# Mutating an antibody Fv against a cupin domain-containing protein

The target is a cupin domain-containing protein from Actinomycetes.

Target sequence: MTHHVIRRAADATFAVPPQLPYGSTGFTRRTVVDEEDGSVHTGFGVCELTPDGAIGAHVHSYEESFHLLAGTVILDTPEGSYLLEEGDYGLLPTGVPHAWRGAGDTAARWADMLAPV

Starting Fv, numbered sequentially along each chain: VH: DVQLQESGPSLVKPSQTLSLTCSVTGDSITNDEWSWIRKFPGNRLEYMGYVESETFIVYNPSLKSRISITRDTSKNQYYLDLNSVTTEDTATYYCANLNKPYWGQGTLVTVSA VL: DIVLTQSPATLSVTPGNSVSLSCRASQSVYKFLHWYQQKSHESPRLLIKAATTLLSGIPSRFSGSGSGTDFTLSINSVETEDFGMYFCQQYLTIHLTFGGGTKLEIK

The two are predicted to dock like this:
């Protein structure tokens, strides 16, 4: 990347990702910065999950950091489940299996930061 | 329609491994959560764990040292192995998918010398 | 582990009367609670999901209420086929737990 990138929230829309784990429903994501923008090391996006929605169990080769922006969501790992609320954050190291489940009465929204991409 | 059927021994001696098979017809076990639950004499239910994939398997922490849940997708079967059983493991064992839901008929396993 | 305490352990009722069964959680499980019925020699049957949602095919005399730590299963005008065991089950965590059960029996 040889030039900075600015995205305005008003100009972006959430879309269903083209590939999702089995059992995923009610999930959309807005990619803010990724390799298509020339990023070499990181990706950044905003996720939204409906109260009845889910992101099915999966594992990935990158680390994922996340920060809850609104609502509540449940993060499941083989070791346990974590109910996350606005302001909560964490890290999913490479190779940690996980899944997400909607909770509460309104859609959950969180930022995620991925490395390496 | 979908059918889950438990099979295995009805009598196991203490210190042996209890091994059960759940045969699933009408749906694929490749995805979703496929569980084992047991019901003790006295009607107490205990969730034992589930398998979703080779990388996502969940065990009840109280059983983790002696339980194994595995699957064979080519046979559409999944399995319970419970090591080092005692008479306190006498129960009716169910296979289930709690999300749909589907339940097997249950099989009584008695642990006795 | 999240402990679910059901009360009463046994409830005797004359058909036609209404009853309420209690399930209390050791910590908030939000609405992530199911109710099951199990008759003798049968597998459990899901009646109510997510504390309040009646499954298709379950008679409308069954209803669920509550959230957080206190939940109630109500049966309006109990029928003879309703006798058996009733269990609550939390699914807030993947380490699922069941309540100890309430036996509903004829008075």
């Amino acid at each position: 990347m040889t030039h900075h990138v600015i995205r305005r929230a008003a100009d972006a829309t959430f879309a269903v990702p083209p590939q999702l784990p089995y059992g995923s429903t009610g999930f959309t994501r807005r990619t803010v910065v990724d390799e298509e923008d020339g990023s070499v090391h990181t990706g950044f996006g905003v996720c939204e999950l409906t109260p009845d929605g889910a992101i099915g169990a999966h594992v990935h080769s990158y680390e994922e950091s996340f920060h809850l922006l609104a609502g509540t969501v449940i993060l499941d790992t083989p070791e346990g489940s974590y109910l996350l609320e606005e302001g909560d954050y964490g890290l999913l190291p490479t190779g940690v299996p996980h899944a997400w489940r909607g909770a509460g009465d309104t859609a959950a929204r969180w930022a995620d930061m991925l490395a390496p991409v | 329609d979908v059918q889950l059927q438990e099979s295995g021994p009805s009598l196991v001696k203490p210190s042996q491994t209890l091994s059960l098979t759940c045969s699933v017809t009408g749906d694929s076990i490749t995805n979703d959560e496929w569980s084992w639950i047991r019901k003790f004499p006295g009607n107490r239910l205990e969730y034992m764990g589930y398998v979703e994939s080779e990388t996502f398997i969940v065990y009840n922490p109280s059983l983790k040292s002696r339980i194994s849940i595995t699957r064979d997708t080519s046979k559409n079967q999944y399995y319970l192995d419970l090591n080092s059983v005692t008479t306190e493991d006498t129960a009716t064992y169910y296979c289930a998918n709690l999300n749909k839901p589907y339940w097997g008929q249950g099989t009584l396993v008695t642990v006795s010398a | 582990d999240i402990v679910l305490t059901q009360s009463p352990a046994t409830l005797s009722v004359t058909p036609g009367n209404s009853v309420s069964l209690s399930c209390r959680a050791s910590q908030s499980v939000y609405k992530f609670l199911h109710w099951y019925q199990q008759k003798s020699h049968e597998s459990p049957r899901l009646l109510i999901k997510a504390a309040t949602t009646l499954l298709s095919g379950i008679p409308s005399r069954f209803s669920g209420s509550g959230s957080g730590t206190d939940f109630t299963l109500s049966i309006n005008s109990v029928e003879t086929e309703d006798f058996g065991m009733y269990f609550c089950q939390q699914y807030l965590t993947i380490h699922l737990t069941f309540g100890g059960g309430t036996k509903l029996e004829i008075k």

All structures and mutation effects here come from computational prediction, not from measurement.

Mutant 1. The starting Fv, as the first reference, receives VH T30I+N31S+S53N. Of the old residues, only VH Asn31 makes steady contact, against target Tyr22. The predicted effect is strongly negative. No reliable binding arrangement emerges, so contacts cannot explain the loss.

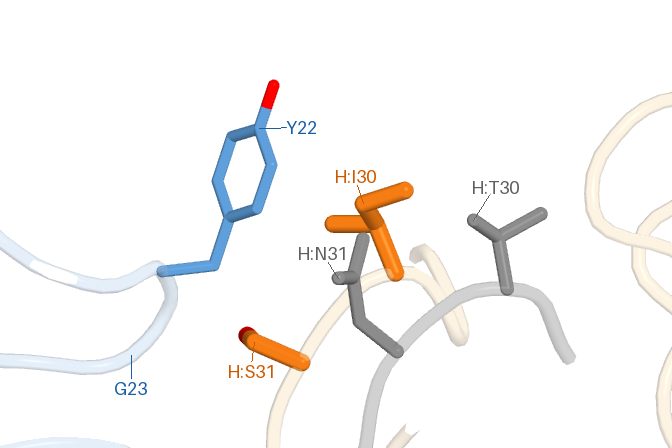
VH T30I+N31S beside target Tyr22 and Gly23, with old side chains gray, new ones orange and target residues blue. These views use one predicted model apiece and draw its polar contacts as dashes; the description keeps to bonds found in a majority of the models.

Mutant 2. In VH S53N + VL Y91D, the serine has no steady partner, while the tyrosine makes a backbone hydrogen bond to target Arg101. The modelled interface improves, and this becomes the reference. VL Asp91 keeps the bond, VH Asn53 has no partner either, and VH Phe56 gains packing against target Asp76. A negative charge near the arginine may help, but neither mutation is tested alone.

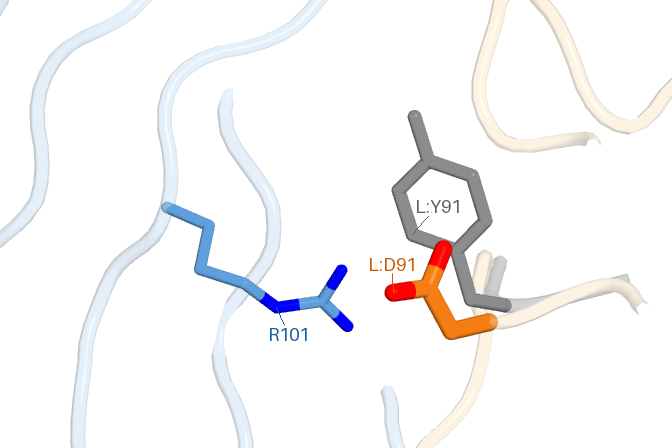
VL Y91D beside target Arg101.

Mutant 3. VH N31M + VL I94H+H95E alters the contact with target Tyr22 and part of CDR-L3. VL Ile94 lies against target Asp76, Pro78 and Gly80, with a backbone hydrogen bond to Ser81; VL His95 grazes target Glu79 and Gly80. A large predicted loss follows, with no dependable pose. Polar histidine may fit the isoleucine's site poorly, and glutamate may repel the acidic patch.

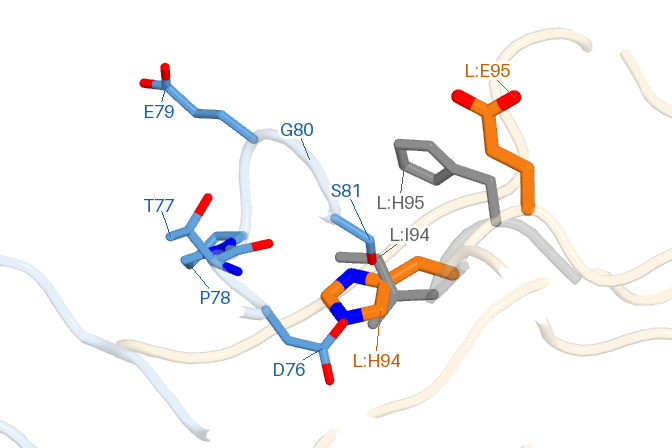
VL I94H+H95E along target Asp76 to Ser81.

Mutant 4. VH N31F+F56R + VL F32W changes the neighbor of target Tyr22 and two phenylalanines. VH Phe56 nestles among target Ala57, Asp76, Thr77, Pro78, Pro97 and His98, while VL Phe32 covers target Ile74 and Ala103. The mutant comes out far behind in the prediction, its placement uncertain. Exchanging a well-packed ring for charged arginine is one plausible cause.

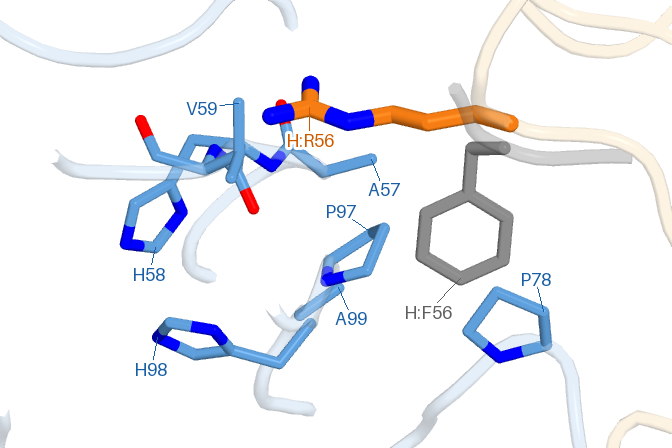
VH F56R, overlaid on the reference pose, near target Ala57, Pro78, Pro97 and His98.

Mutant 5. VL L92E+T93L replaces a leucine with a backbone hydrogen bond to target Arg101 and a threonine resting on target Ser81. The modelled interface deteriorates sharply and loses its defined pose. Backbone bonds depend on loop shape, which these side chains may disturb.

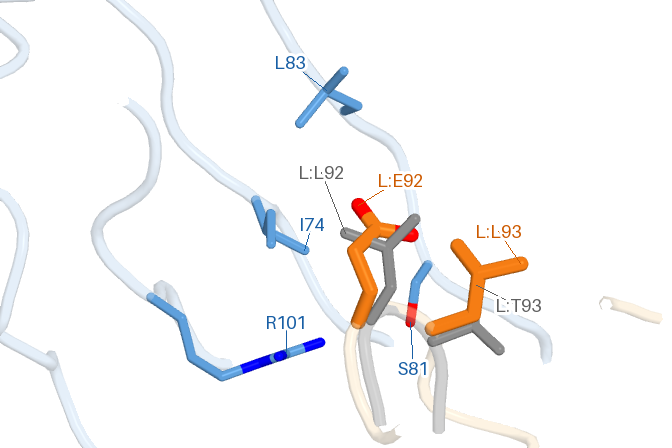
VL L92E+T93L, overlaid on the reference pose, near target Ser81 and Arg101.

Mutant 6. VH N31G + VL L92Y alters the residues meeting target Tyr22 and Arg101, respectively. The pair is predicted to be very harmful, leaving no credible complex. Glycine may loosen CDR-H1, or tyrosine may crowd CDR-L3.

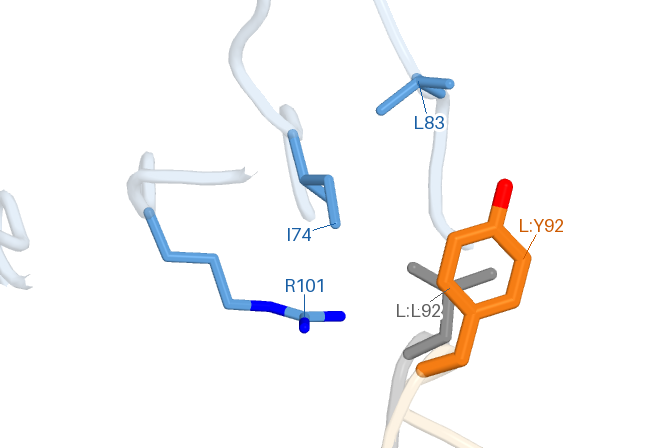
VL L92Y near target Ile74, Leu83 and Arg101.

Mutant 7. VH N31W+I57W + VL F32I puts tryptophans at the contact with target Tyr22 and a glancing contact with Pro78, and removes the ring over target Ile74 and Ala103. The predicted loss is large, and the Fv cannot be placed reliably. Added bulk or lost aromatic packing could be responsible.

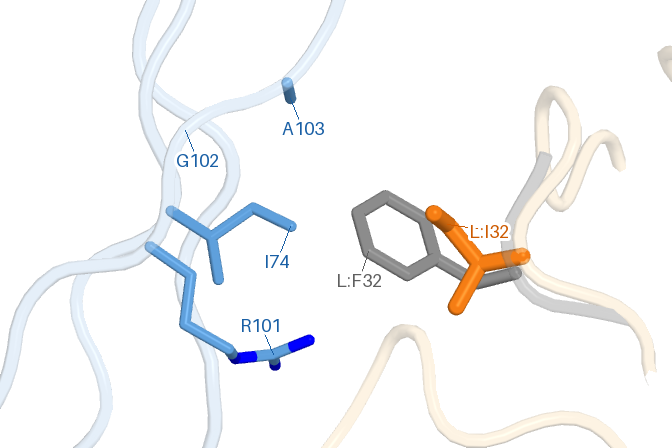
VL F32I, overlaid on the reference pose, near target Ile74 and Ala103.

Mutant 8. VL Y30W+D91E+L92M changes the tyrosine lying on target Leu83 and both residues with backbone bonds to target Arg101. It falls far behind in the prediction, without a settled pose. Glutamate preserves the charge, so side-chain size or shape is the likelier problem.

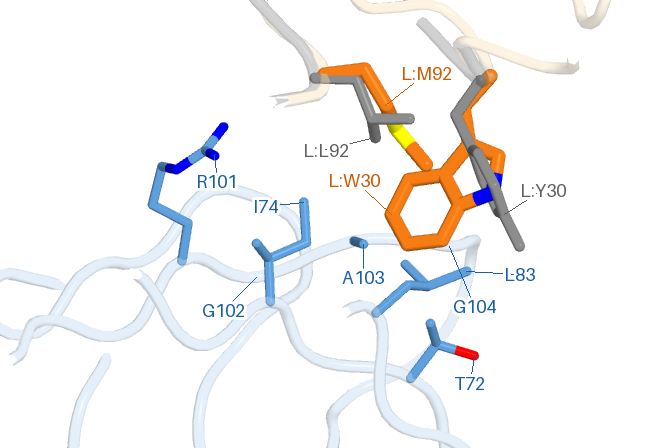
VL Y30W+L92M, overlaid on the reference pose, near target Leu83 and Arg101.

Mutant 9. VL D91Y+I94H restores tyrosine beside target Arg101 and replaces the isoleucine against target Asp76, Pro78 and Gly80. The predicted effect is severely negative, with no trustworthy pose. Since the starting Fv docks with VL Tyr91, suspicion falls on VL His94, shared with mutant 3.

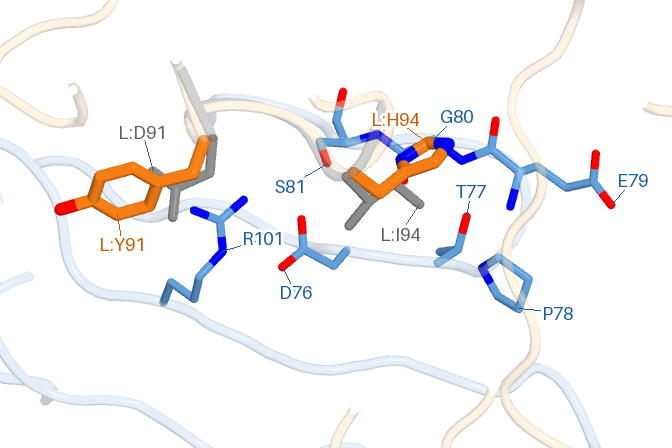
VL D91Y+I94H, overlaid on the reference pose, near target Asp76 to Ser81 and Arg101.

Mutant 10. VH T55D+N99S + VL H95N affects peripheral residues. VH Thr55 brushes target Val59, Pro78 and Pro97, VH Asn99 has no steady contact, and VL His95 skims target Glu79 and Gly80. The modelled interface deteriorates. VH Asp55 no longer reaches the valine, and VL Asn95 has no steady partner. Aspartate may be ill-suited to those nonpolar neighbors.

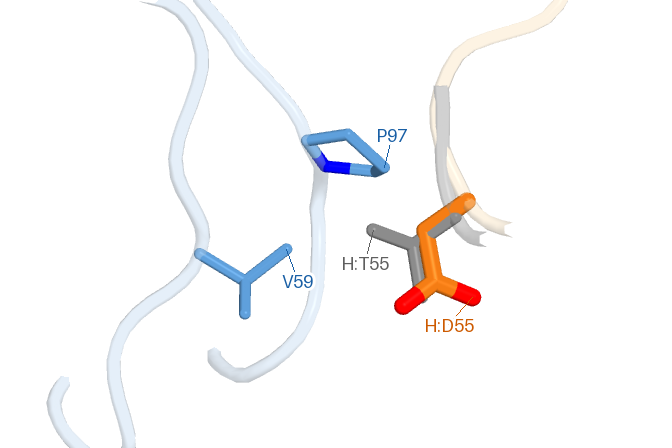
VH T55D near target Val59 and Pro97.

Mutant 11. VL L92N+T93V changes the residues meeting target Arg101 and Ser81. The result is a large predicted loss, with the binding geometry unresolved. As in mutant 5, both a hydrophobic leucine and a threonine hydroxyl disappear, and either might support the loop.

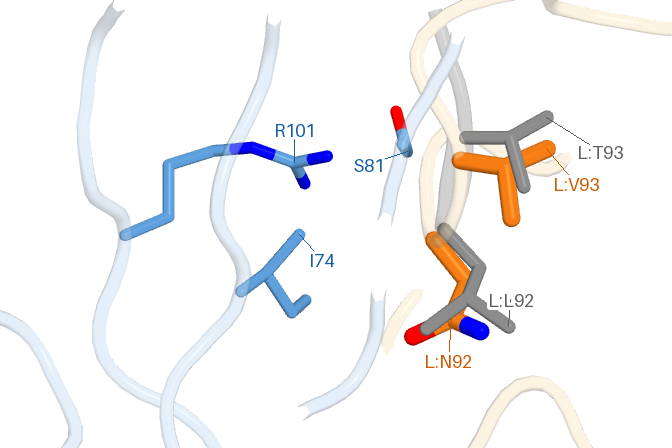
VL L92N+T93V, overlaid on the reference pose, near target Ile74, Ser81 and Arg101.

Mutant 12. VL Y30V+K31Q replaces the tyrosine on target Leu83 and a lysine that hydrogen-bonds to the backbone of target Pro51 and forms a salt bridge with Asp52. The pair is predicted to be harmful. VL Val30 scarcely reaches the leucine, and VL Gln31 holds no steady contact. Reduced packing and the missing charge probably both matter.

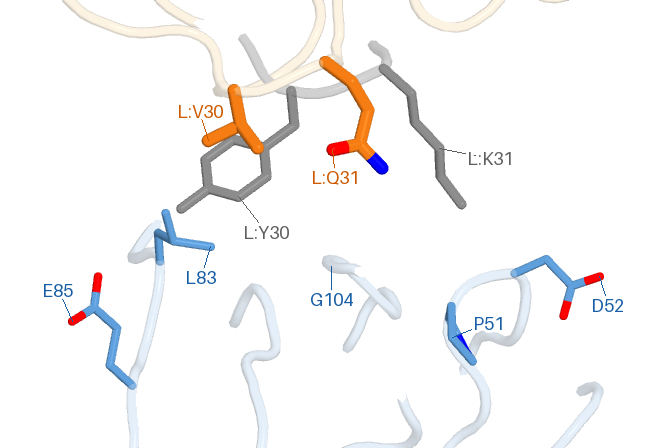
VL Y30V+K31Q near target Pro51, Asp52 and Leu83.

Mutant 13. VH N31L + VL F32M replaces the asparagine on target Tyr22 and the ring on target Ile74 and Ala103. The mutant comes out behind in the prediction. Both new residues keep those contacts, but VL Lys31 loses its bonds to target Pro51 and Asp52. The ring may help position the adjacent lysine.

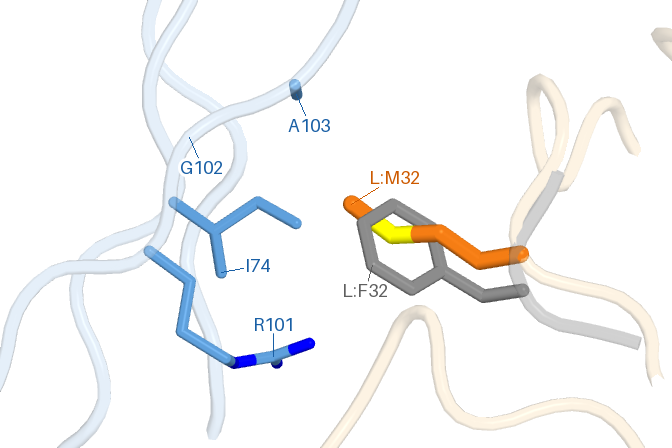
VL F32M near target Ile74 and Ala103.

Mutant 14. VH T30I + VL I94V+H95F changes a threonine without steady contact, the isoleucine on target Asp76, Pro78 and Gly80, and the histidine grazing target Glu79 and Gly80. The predicted effect is positive, and all three mutations enter the reference. VL Val94 gives up the proline contact but keeps the others, including the backbone bond to target Ser81. VH Ile30 has no steady partner. VL Phe95 now packs against target Glu79 and Gly80, a plausible source of the gain.

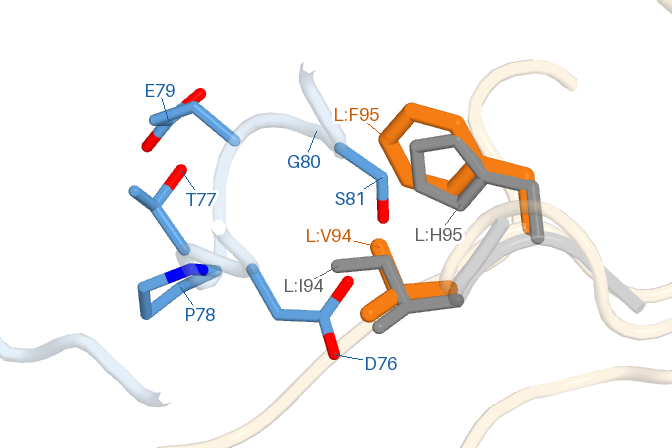
VL I94V+H95F along target Asp76 to Ser81.

Mutant 15. VH I57L + VL Y30F+F95L alters a light contact with target Pro78, the tyrosine on target Leu83 and the new ring on target Glu79 and Gly80. The modelled interface deteriorates greatly, leaving no convincing pose. Although the mutations are conservative, the lost hydroxyl, ring or beta branch could each matter.

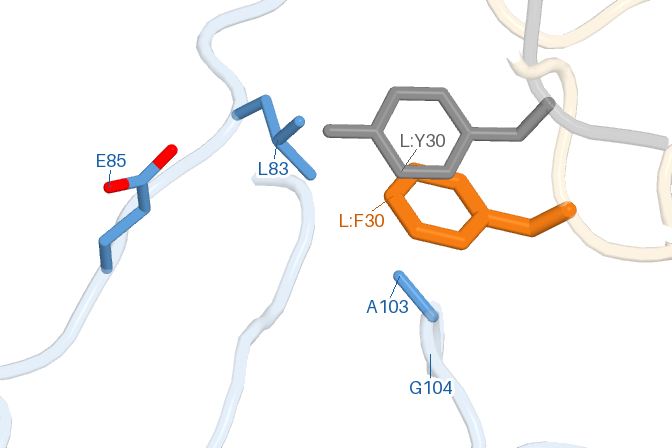
VL Y30F near target Leu83 and Glu85.

Mutant 16. VH E52Q + VL T93N+V94P replaces a glutamate just reaching target Ala57, the threonine on target Ser81 and the valine backbone-bonded to that serine. The predicted loss is large, and the pose is indeterminate. Proline lacks an amide hydrogen and restricts the backbone, so it may break that bond.

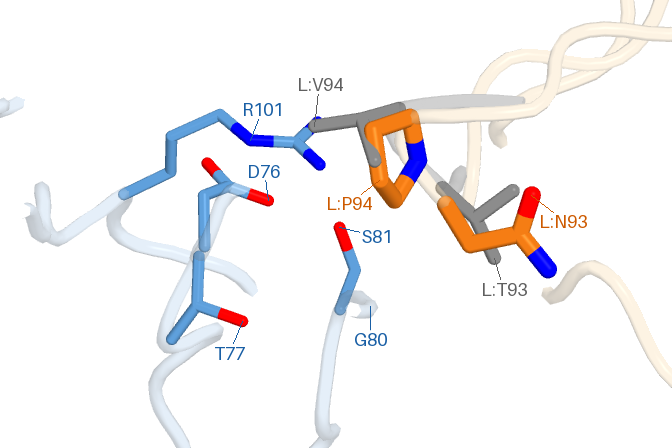
VL T93N+V94P near target Asp76, Gly80 and Ser81.

Mutant 17. VH N31S+E33R+E54D changes the asparagine on target Tyr22 and two glutamates without steady contacts. It comes out ahead in the prediction and becomes the reference. VH Arg33 forms a salt bridge with target Asp76, though close to the like charge of target Arg101. VH Ile30 and Ser31 both rest on target Tyr22, and VH Glu52 packs against target Ala57 and bonds to its backbone. VH Asp54 has no steady partner, and VL Phe95 loses target Gly80. The salt bridge may drive the gain, but it is not tested alone.

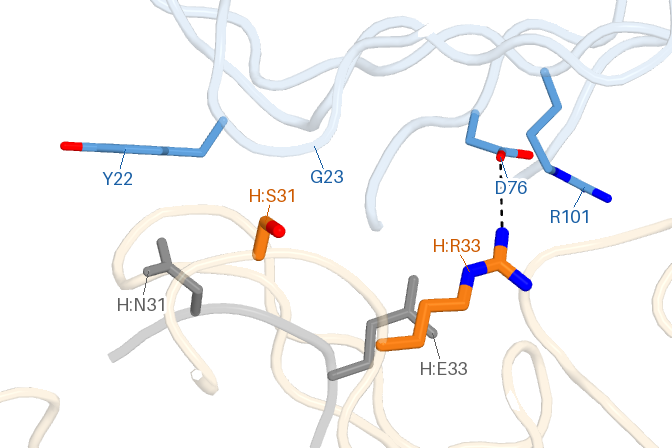
VH N31S+E33R near target Tyr22, Asp76 and Arg101.

Mutant 17 is the best design overall, far ahead of the start in the prediction and with a confidently modelled interface. It carries VH T30I+N31S+E33R+S53N+E54D and VL Y91D+I94V+H95F. These include all three mutations of mutant 1, which suggests that their effect depends on the surrounding sequence.

Final Fv: VH: DVQLQESGPSLVKPSQTLSLTCSVTGDSIISDRWSWIRKFPGNRLEYMGYVENDTFIVYNPSLKSRISITRDTSKNQYYLDLNSVTTEDTATYYCANLNKPYWGQGTLVTVSA VL: DIVLTQSPATLSVTPGNSVSLSCRASQSVYKFLHWYQQKSHESPRLLIKAATTLLSGIPSRFSGSGSGTDFTLSINSVETEDFGMYFCQQDLTVFLTFGGGTKLEIK

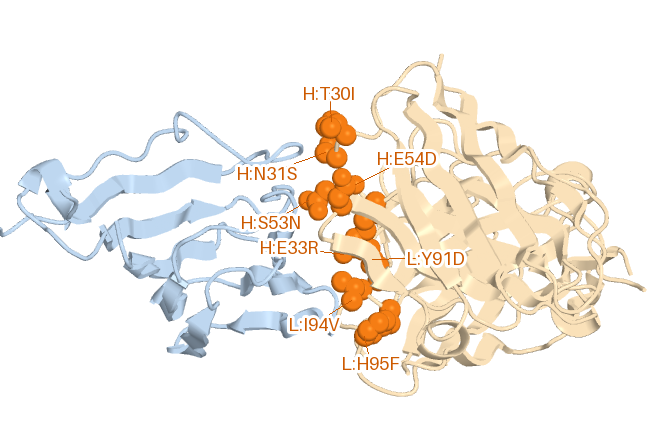
The final complex, with the target pale blue, the Fv pale orange and side chains that differ from the start as orange spheres.

Against this target, the predictions favor aromatic packing: VH Phe56 in the site around target Pro78 and Pro97, VL Tyr30 on target Leu83, VL Phe32 on target Ile74 and Ala103, and VL Phe95 on target Glu79. They also favor a CDR-L3 that keeps its backbone bonds to target Arg101 and Ser81, with VL Asp91, Leu92 and Thr93 followed by valine or isoleucine.

Around this core, the best model places VH Arg33 opposite target Asp76 and VH Ile30 and Ser31 against target Tyr22. Polar residues meet the target's backbone: VH Glu52 and Asn53 bond to target Ala57, and VL Lys31 now bonds to target Gly104.

The predictions disfavor mutants that replace the four aromatic residues, alter VL Leu92 or Thr93, put histidine or proline at VL 94, remove the charge of VL Lys31, or place aspartate at VH 55. Because every mutant combines several mutations, these single-position preferences remain inferences.